# Substitutions in a minibinder against DNA polymerase subunit beta

The target is DNA polymerase subunit beta from Cyanobacteriota.

Target sequence: MTHSLSPTRVSGGITGNSEHLPEEQRLAPQEFELSVGQIFDRLQTTPEAISNFCHKWQIAELALFGSVLREDFRAEGEDPSDIDVLYLFSAEANYGLEIFEMQEQLETLFDRKVDFVSKKAILNSRNWLRRQNILNSHRIIYHAR

Starting binder sequence: MAKNLTREERALRYYKKAIKDGKEVLSFFEKNGLVPQFADLYGFAKQELDEFEKMVKSGDYRNADAHKQWMDVKKEMKELLSAYEKAKRQ

All structures and outcomes described here come from computation, and none has been measured.

## H67->T

H67->T, in the binder's third helix, is predicted to weaken binding greatly. In the starting design, H67 lies against target I99, F100 and F116 and hydrogen bonds to target Q103. With threonine, the binder has no reliable placement. The short, branched side chain probably cannot fill the space occupied by the ring. The starting sequence remains the working design.

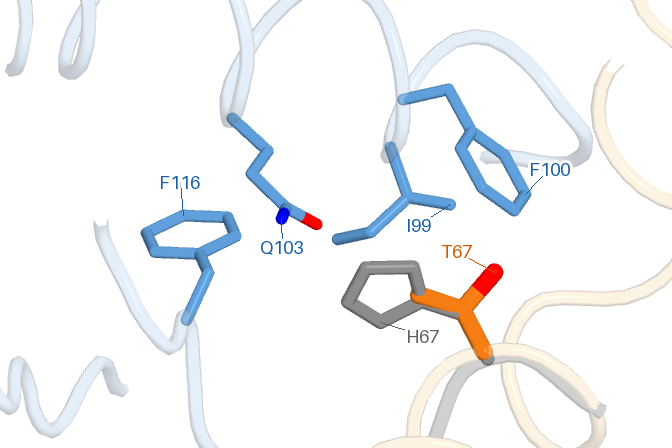
H67->T, with the variant laid onto the earlier pose, showing the old side chain in gray, the new one in orange and target I99, F100, Q103 and F116 in blue. In every panel, a dashed line is a polar contact in that particular model; some don't hold up in repeat predictions, and the text doesn't count them.

## K75->R

K75->R, also in helix 3, is predicted to weaken binding. Both side chains form salt bridges with target D84 and D115, but arginine brings its positive charge close to target R130, and binder K74 loses its own bridge to D115. Lysine may be better able to reach the acidic pair without repulsion from the basic neighbour. K75 is retained.

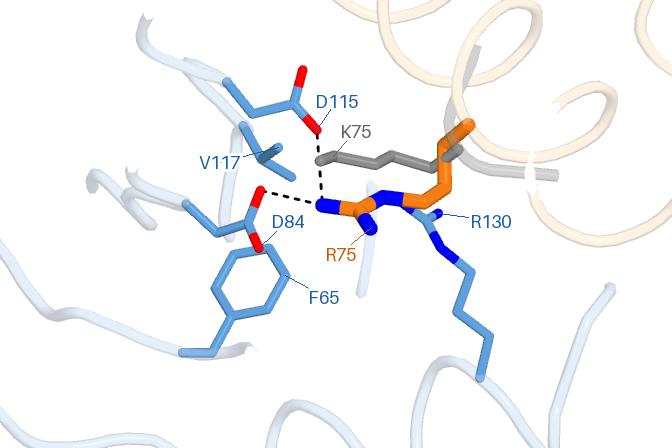
K75->R beside target F65, D84, D115, V117 and R130.

## Q47->D + M71->T

Together, Q47->D + M71->T are predicted to weaken binding. Binder Q47, in helix 2, hydrogen bonds to target R126, whereas the shorter aspartate finds no lasting partner. Binder M71, in helix 3, covers target strand residues D115, F116 and V117, while threonine only grazes the latter two. Binder R7 also loses contact with target F100. Reduced reach at either position could be responsible, and neither substitution is kept.

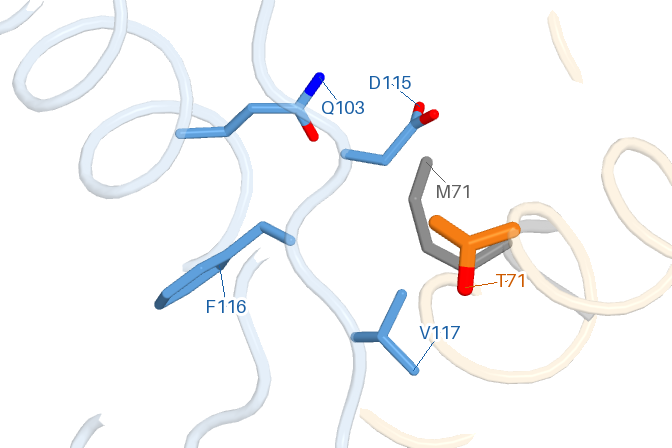
M71->T beside target Q103, D115, F116 and V117.

## R7->L + Q47->E

R7->L + Q47->E is predicted to strengthen binding. In helix 1, leucine keeps the arginine's contacts with target L97 and F100 but gives up its salt bridge to target E104. Binder E47 only brushes target R126, to which the glutamine was hydrogen bonded, and binder A64 gains contact with target I99. Leucine may suit the nonpolar patch, and glutamate the nearby positive charge, but their contributions cannot be separated. Both enter the working design.

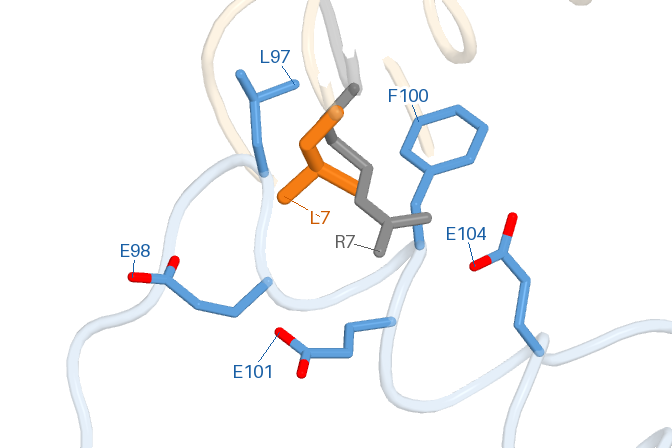
R7->L beside target L97, E98, F100, E101 and E104.

## R62->D + M71->Q

Combining R62->D + M71->Q is predicted to weaken binding sharply. In the working design, loop residue R62 rests on target L97, and M71 lies along the target strand from D115 to V117. The new design cannot be placed with confidence, so its contacts are unknown. Both substitutions plausibly reduce nonpolar packing, although this pair alone does not show which matters more. Neither is carried forward.

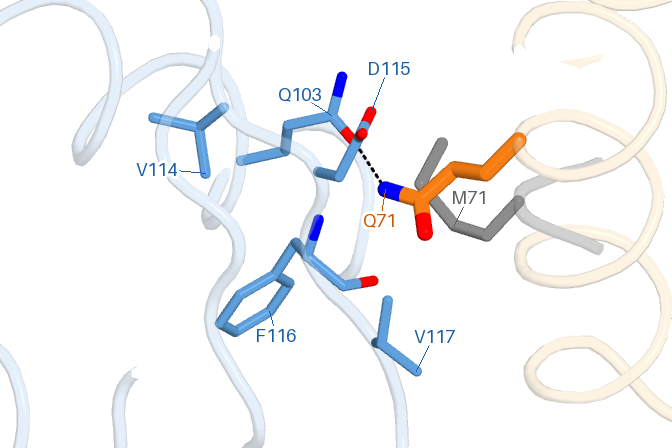
M71->Q with target Q103, V114, D115, F116 and V117.

## R10->N + D72->Y

The pair R10->N + D72->Y is predicted to weaken binding greatly. In helix 1, the salt bridge from R10 to target E104 becomes a hydrogen bond. In helix 3, the bridge from D72 to target R130 gives way to a tyrosine that touches target A121 and S125 and hydrogen bonds to the A121 backbone.

Binder E76 now pairs with R130, but binder H67 loses target Q103 and F116, and binder A64 loses target I99. The cost may reflect both the lost charge pairs and the disturbance around H67. The working design is unchanged.

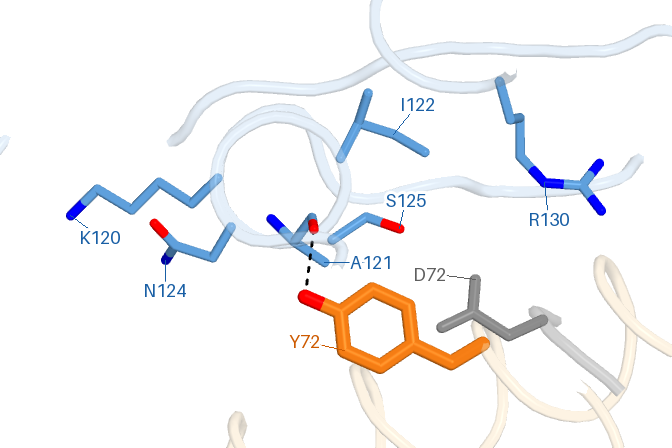
D72->Y with target K120, A121, I122, N124, S125 and R130.

## R62->D

On its own, R62->D is predicted to weaken binding severely. Arginine contacts target L97, and with aspartate no dependable complex emerges. The long aliphatic stem of arginine probably offers the leucine a surface that a short carboxylate side chain cannot. This substitution is enough to account for the earlier result with M71->Q, leaving the effect of that glutamine unresolved. R62 stays.

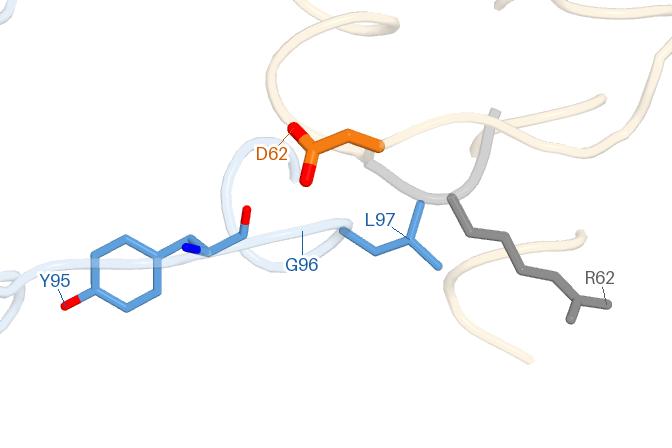
R62->D, with the variant laid onto the earlier pose, near target Y95, G96 and L97.

## A11->E

In helix 1, A11->E is predicted to weaken binding by a wide margin. The alanine methyl group sits against target F100, while the glutamate design has no trustworthy binding geometry. A larger, charged side chain would probably crowd the aromatic ring and be costly to remove from water. The working design keeps A11.

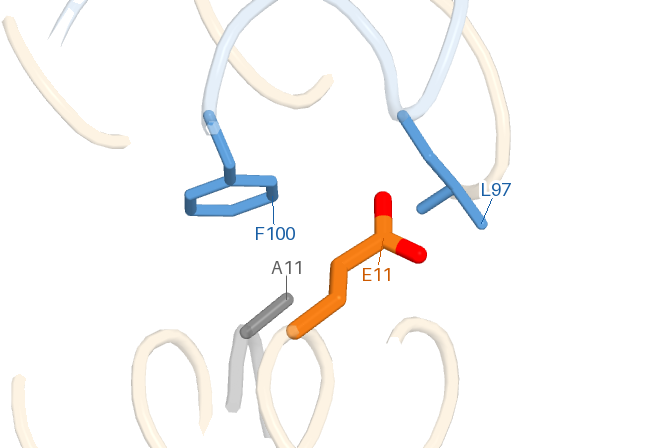
A11->E beside target L97 and F100.

## A11->W + M71->N

A11->W + M71->N is predicted to weaken binding greatly. The original residues contact target F100 and the target strand from D115 to V117, respectively, and the binder's position becomes uncertain once they are replaced. Tryptophan may be too bulky for the alanine site, and asparagine too short and polar to replace methionine. Neither is tested alone, and both are set aside.

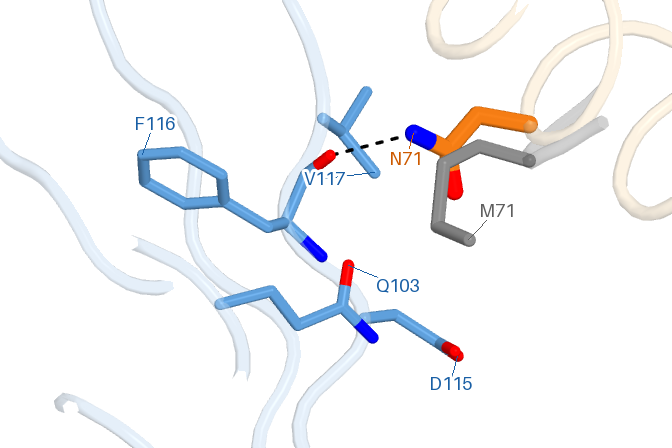
M71->N with target Q103, D115, F116 and V117.

## E8->H

The helix 1 substitution E8->H is predicted to weaken binding. Glutamate and histidine each make only marginal contact with target L97, and binder W70 gains contact with target Q103. These contacts do not explain the result. E8 is retained.

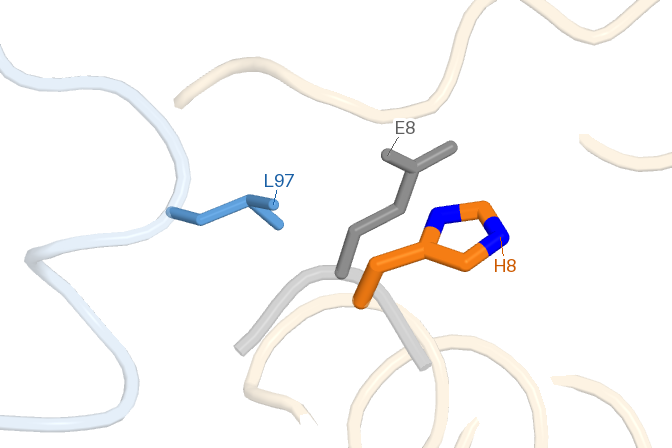
E8->H near target L97.

## H67->N

H67->N is predicted to weaken binding sharply. Histidine engages target I99, F100, Q103 and F116, whereas the asparagine design yields no reliable arrangement. Asparagine can mimic some of the hydrogen bonding of histidine but lacks its ring. Together with the threonine result, this suggests that a polar group alone is insufficient here. H67 stays.

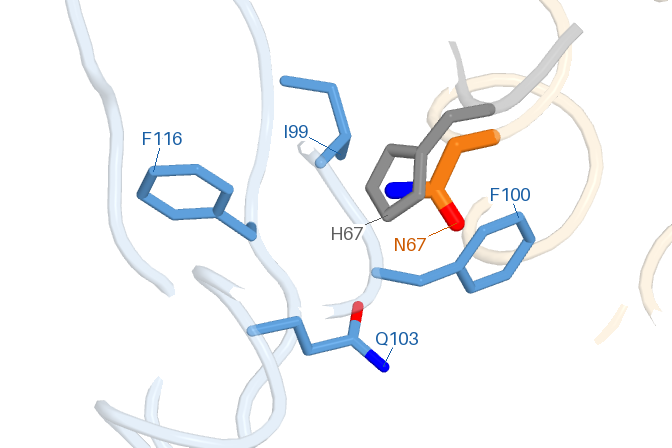
H67->N among target I99, F100, Q103 and F116.

## E79->K

The charge reversal E79->K, in helix 3, is predicted to weaken binding. Glutamate lightly touches target R130 in the working design, while lysine has no persistent partner. The binder shifts, separating its Y15, F44 and M71 from target F100, N127 and F116, respectively, and bringing the charge of its K75 near R130. Even a loosely contacting acid may help offset the positive charge in this region. E79 is kept.

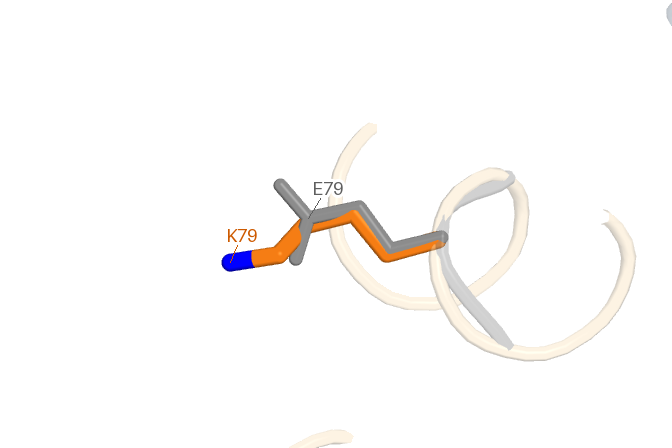
E79->K, with the old binder laid onto the new pose and no target residue close enough to be drawn.

## H67->V

H67->V is predicted to weaken binding severely. Valine cannot reproduce the histidine's hydrogen bond to target Q103, and the model gives no convincing placement for this design. Although target I99, F100 and F116 are nonpolar, hydrophobicity alone appears insufficient. Like the similarly shaped threonine, valine probably lacks the necessary reach and flat surface, and it is not adopted.

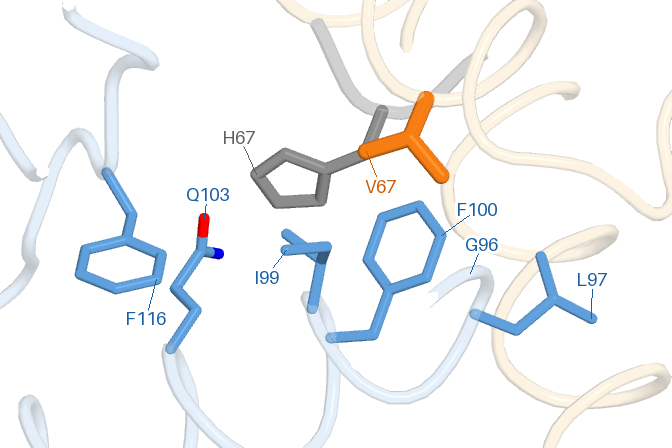
H67->V among target G96, L97, I99, F100, Q103 and F116.

## H67->Y

H67->Y is predicted to weaken binding, though less than the other substitutions at this position. Tyrosine preserves the contacts with target I99, F100 and F116 and the hydrogen bond to Q103. However, binder A64 loses contact with I99, and binder K78 loses a salt bridge to target D115. A ring seems to suit the site, but a larger one may displace neighbouring parts of the binder. Histidine remains in the working design.

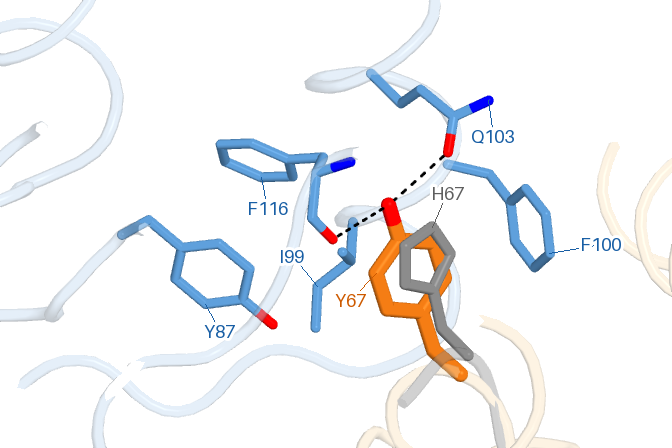
H67->Y among target Y87, I99, F100, Q103 and F116.

## K68->D

The charge reversal K68->D, in helix 3, is predicted to strengthen binding. Aspartate maintains the lysine's contact with target A121 and adds a hydrogen bond to target Y87, while binder A64 loses contact with target I99. A carboxylate is a good acceptor for a tyrosine hydroxyl, which may explain the gain. D68 joins L7 and E47 in the working design.

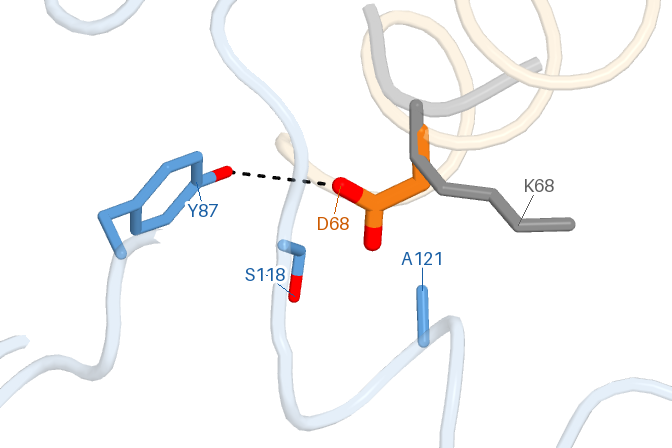
K68->D beside target Y87, S118 and A121.

## E76->G

In helix 3, E76->G is predicted to strengthen binding greatly. The glutamate's hydrogen bond to target N127 disappears, and glycine only skims target R130. Binder E48, in helix 2, now hydrogen bonds to N127 and forms a salt bridge with R130, while binder E47 loses its packing against target R126.

Glycine usually destabilizes a helix and offers little contact surface, so the benefit is probably indirect. Removing the side chain may leave room for a better placed acid to engage the target. G76 is carried forward.

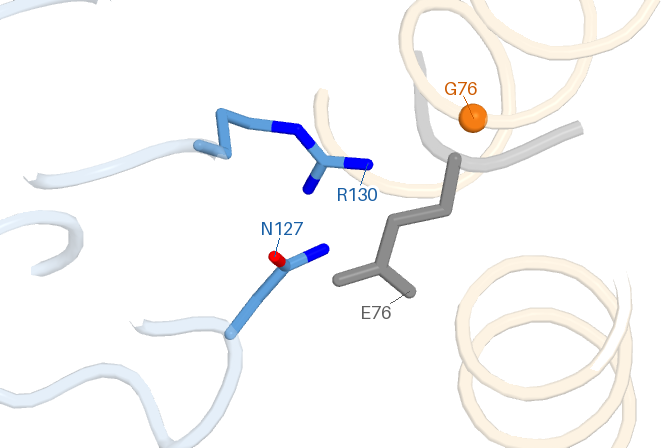
E76->G beside target N127 and R130.

## L7->V

L7->V is predicted to leave binding essentially unchanged. Leucine reaches target L97, F100 and E101 in the working design, whereas valine reaches only L97. The additional contacts apparently contribute little, perhaps because other binder residues already surround F100. L7 is retained.

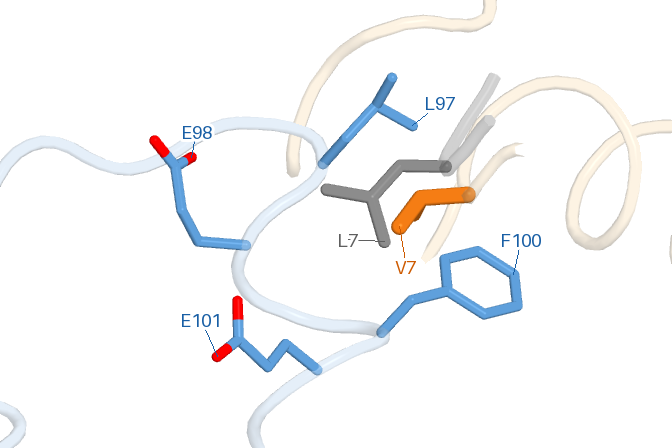
L7->V with target L97, E98, F100 and E101.

## Y15->F + R62->M

With Y15->F + R62->M, predicted binding stays about the same. In helix 1, phenylalanine preserves the tyrosine's contact with target F100, and in the loop, methionine preserves the arginine's contact with target L97. Binder R10 and Y14 gain contacts with target E104, while binder K74 loses its bridge to target D115 and binder K75 its packing against target R130.

Unless opposing effects cancel, neither the Y15 hydroxyl nor the R62 charge is essential. This fits the inference from R62->D that the position needs a long side chain with nonpolar surface. Neither substitution is adopted.

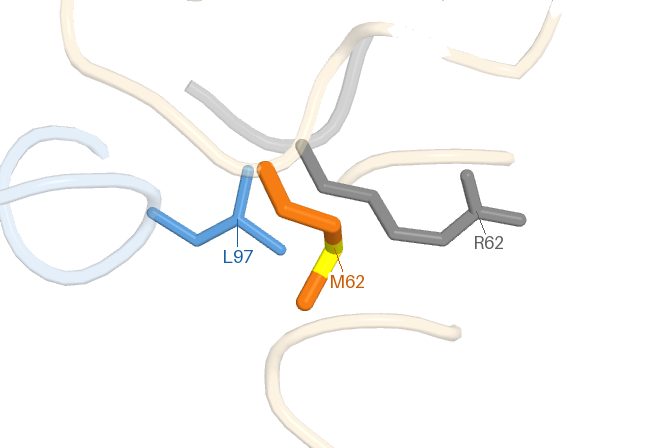
R62->M beside target L97.

## R10->K

R10->K is predicted to make little difference to binding. Both side chains form a salt bridge from helix 1 to target E104, suggesting that either long, basic residue serves here. The working design keeps R10.

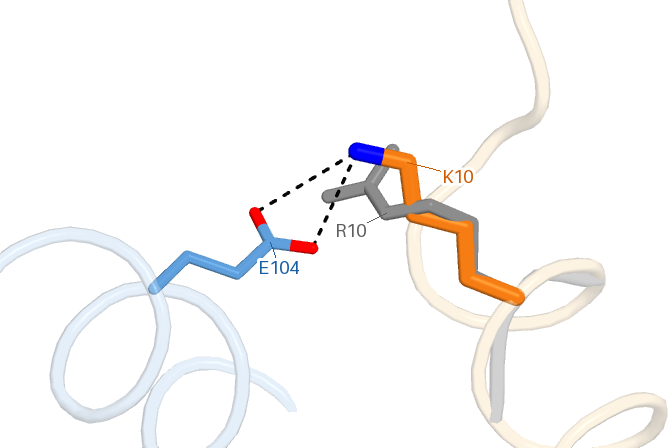
R10->K beside target E104.

## R7->L + Q47->E + K68->D + E76->G

The best design overall carries R7->L + Q47->E + K68->D + E76->G. Together these are predicted to strengthen binding greatly relative to the start, and the interface is modelled with confidence.

Final binder sequence: MAKNLTLEERALRYYKKAIKDGKEVLSFFEKNGLVPQFADLYGFAKEELDEFEKMVKSGDYRNADAHDQWMDVKKGMKELLSAYEKAKRQ

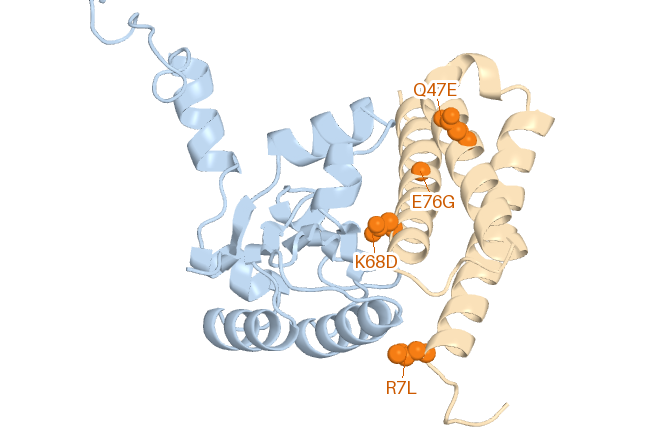
The whole final complex, with the target in pale blue, the binder in pale orange and the side chains that differ from the start as orange spheres.

## What the predictions favor for this target

The predictions favor close coverage of the target's nonpolar patch at L97, I99, F100 and F116. Binder L7, A11, Y14, Y15, H67 and W70 gather around F100. Position 67 does best with histidine, a compact ring that also hydrogen bonds to target Q103. Tyrosine is less suitable, and threonine, asparagine and valine much less so. Position 11 favors small, nonpolar alanine over glutamate, and position 7 accepts leucine or valine. Position 62 favors a long side chain against L97, either arginine or apparently methionine.

Along the target's strands, the best model places binder M71 over D115 to V117, with binder K74, K75 and K78 facing the acidic cluster of D82, D84 and D115. Lysine is preferred to arginine at position 75. Every design that replaces M71 has weaker predicted binding, but each carries another substitution, so the need for methionine remains unproven.

Near target R126, N127 and R130, the predictions favor well placed acids. Binder E47 and E51 pair with R126, and binder E48, D72 and E79 with R130. Position 76 is the exception, where glycine appears to make room for E48. Aspartate is preferred to lysine at position 68, although its hydrogen bond to target Y87 does not persist in the final model.

The predictions argue against acids at binder positions 11 and 62, loss of the ring at position 67, and positive charge brought close to target R130.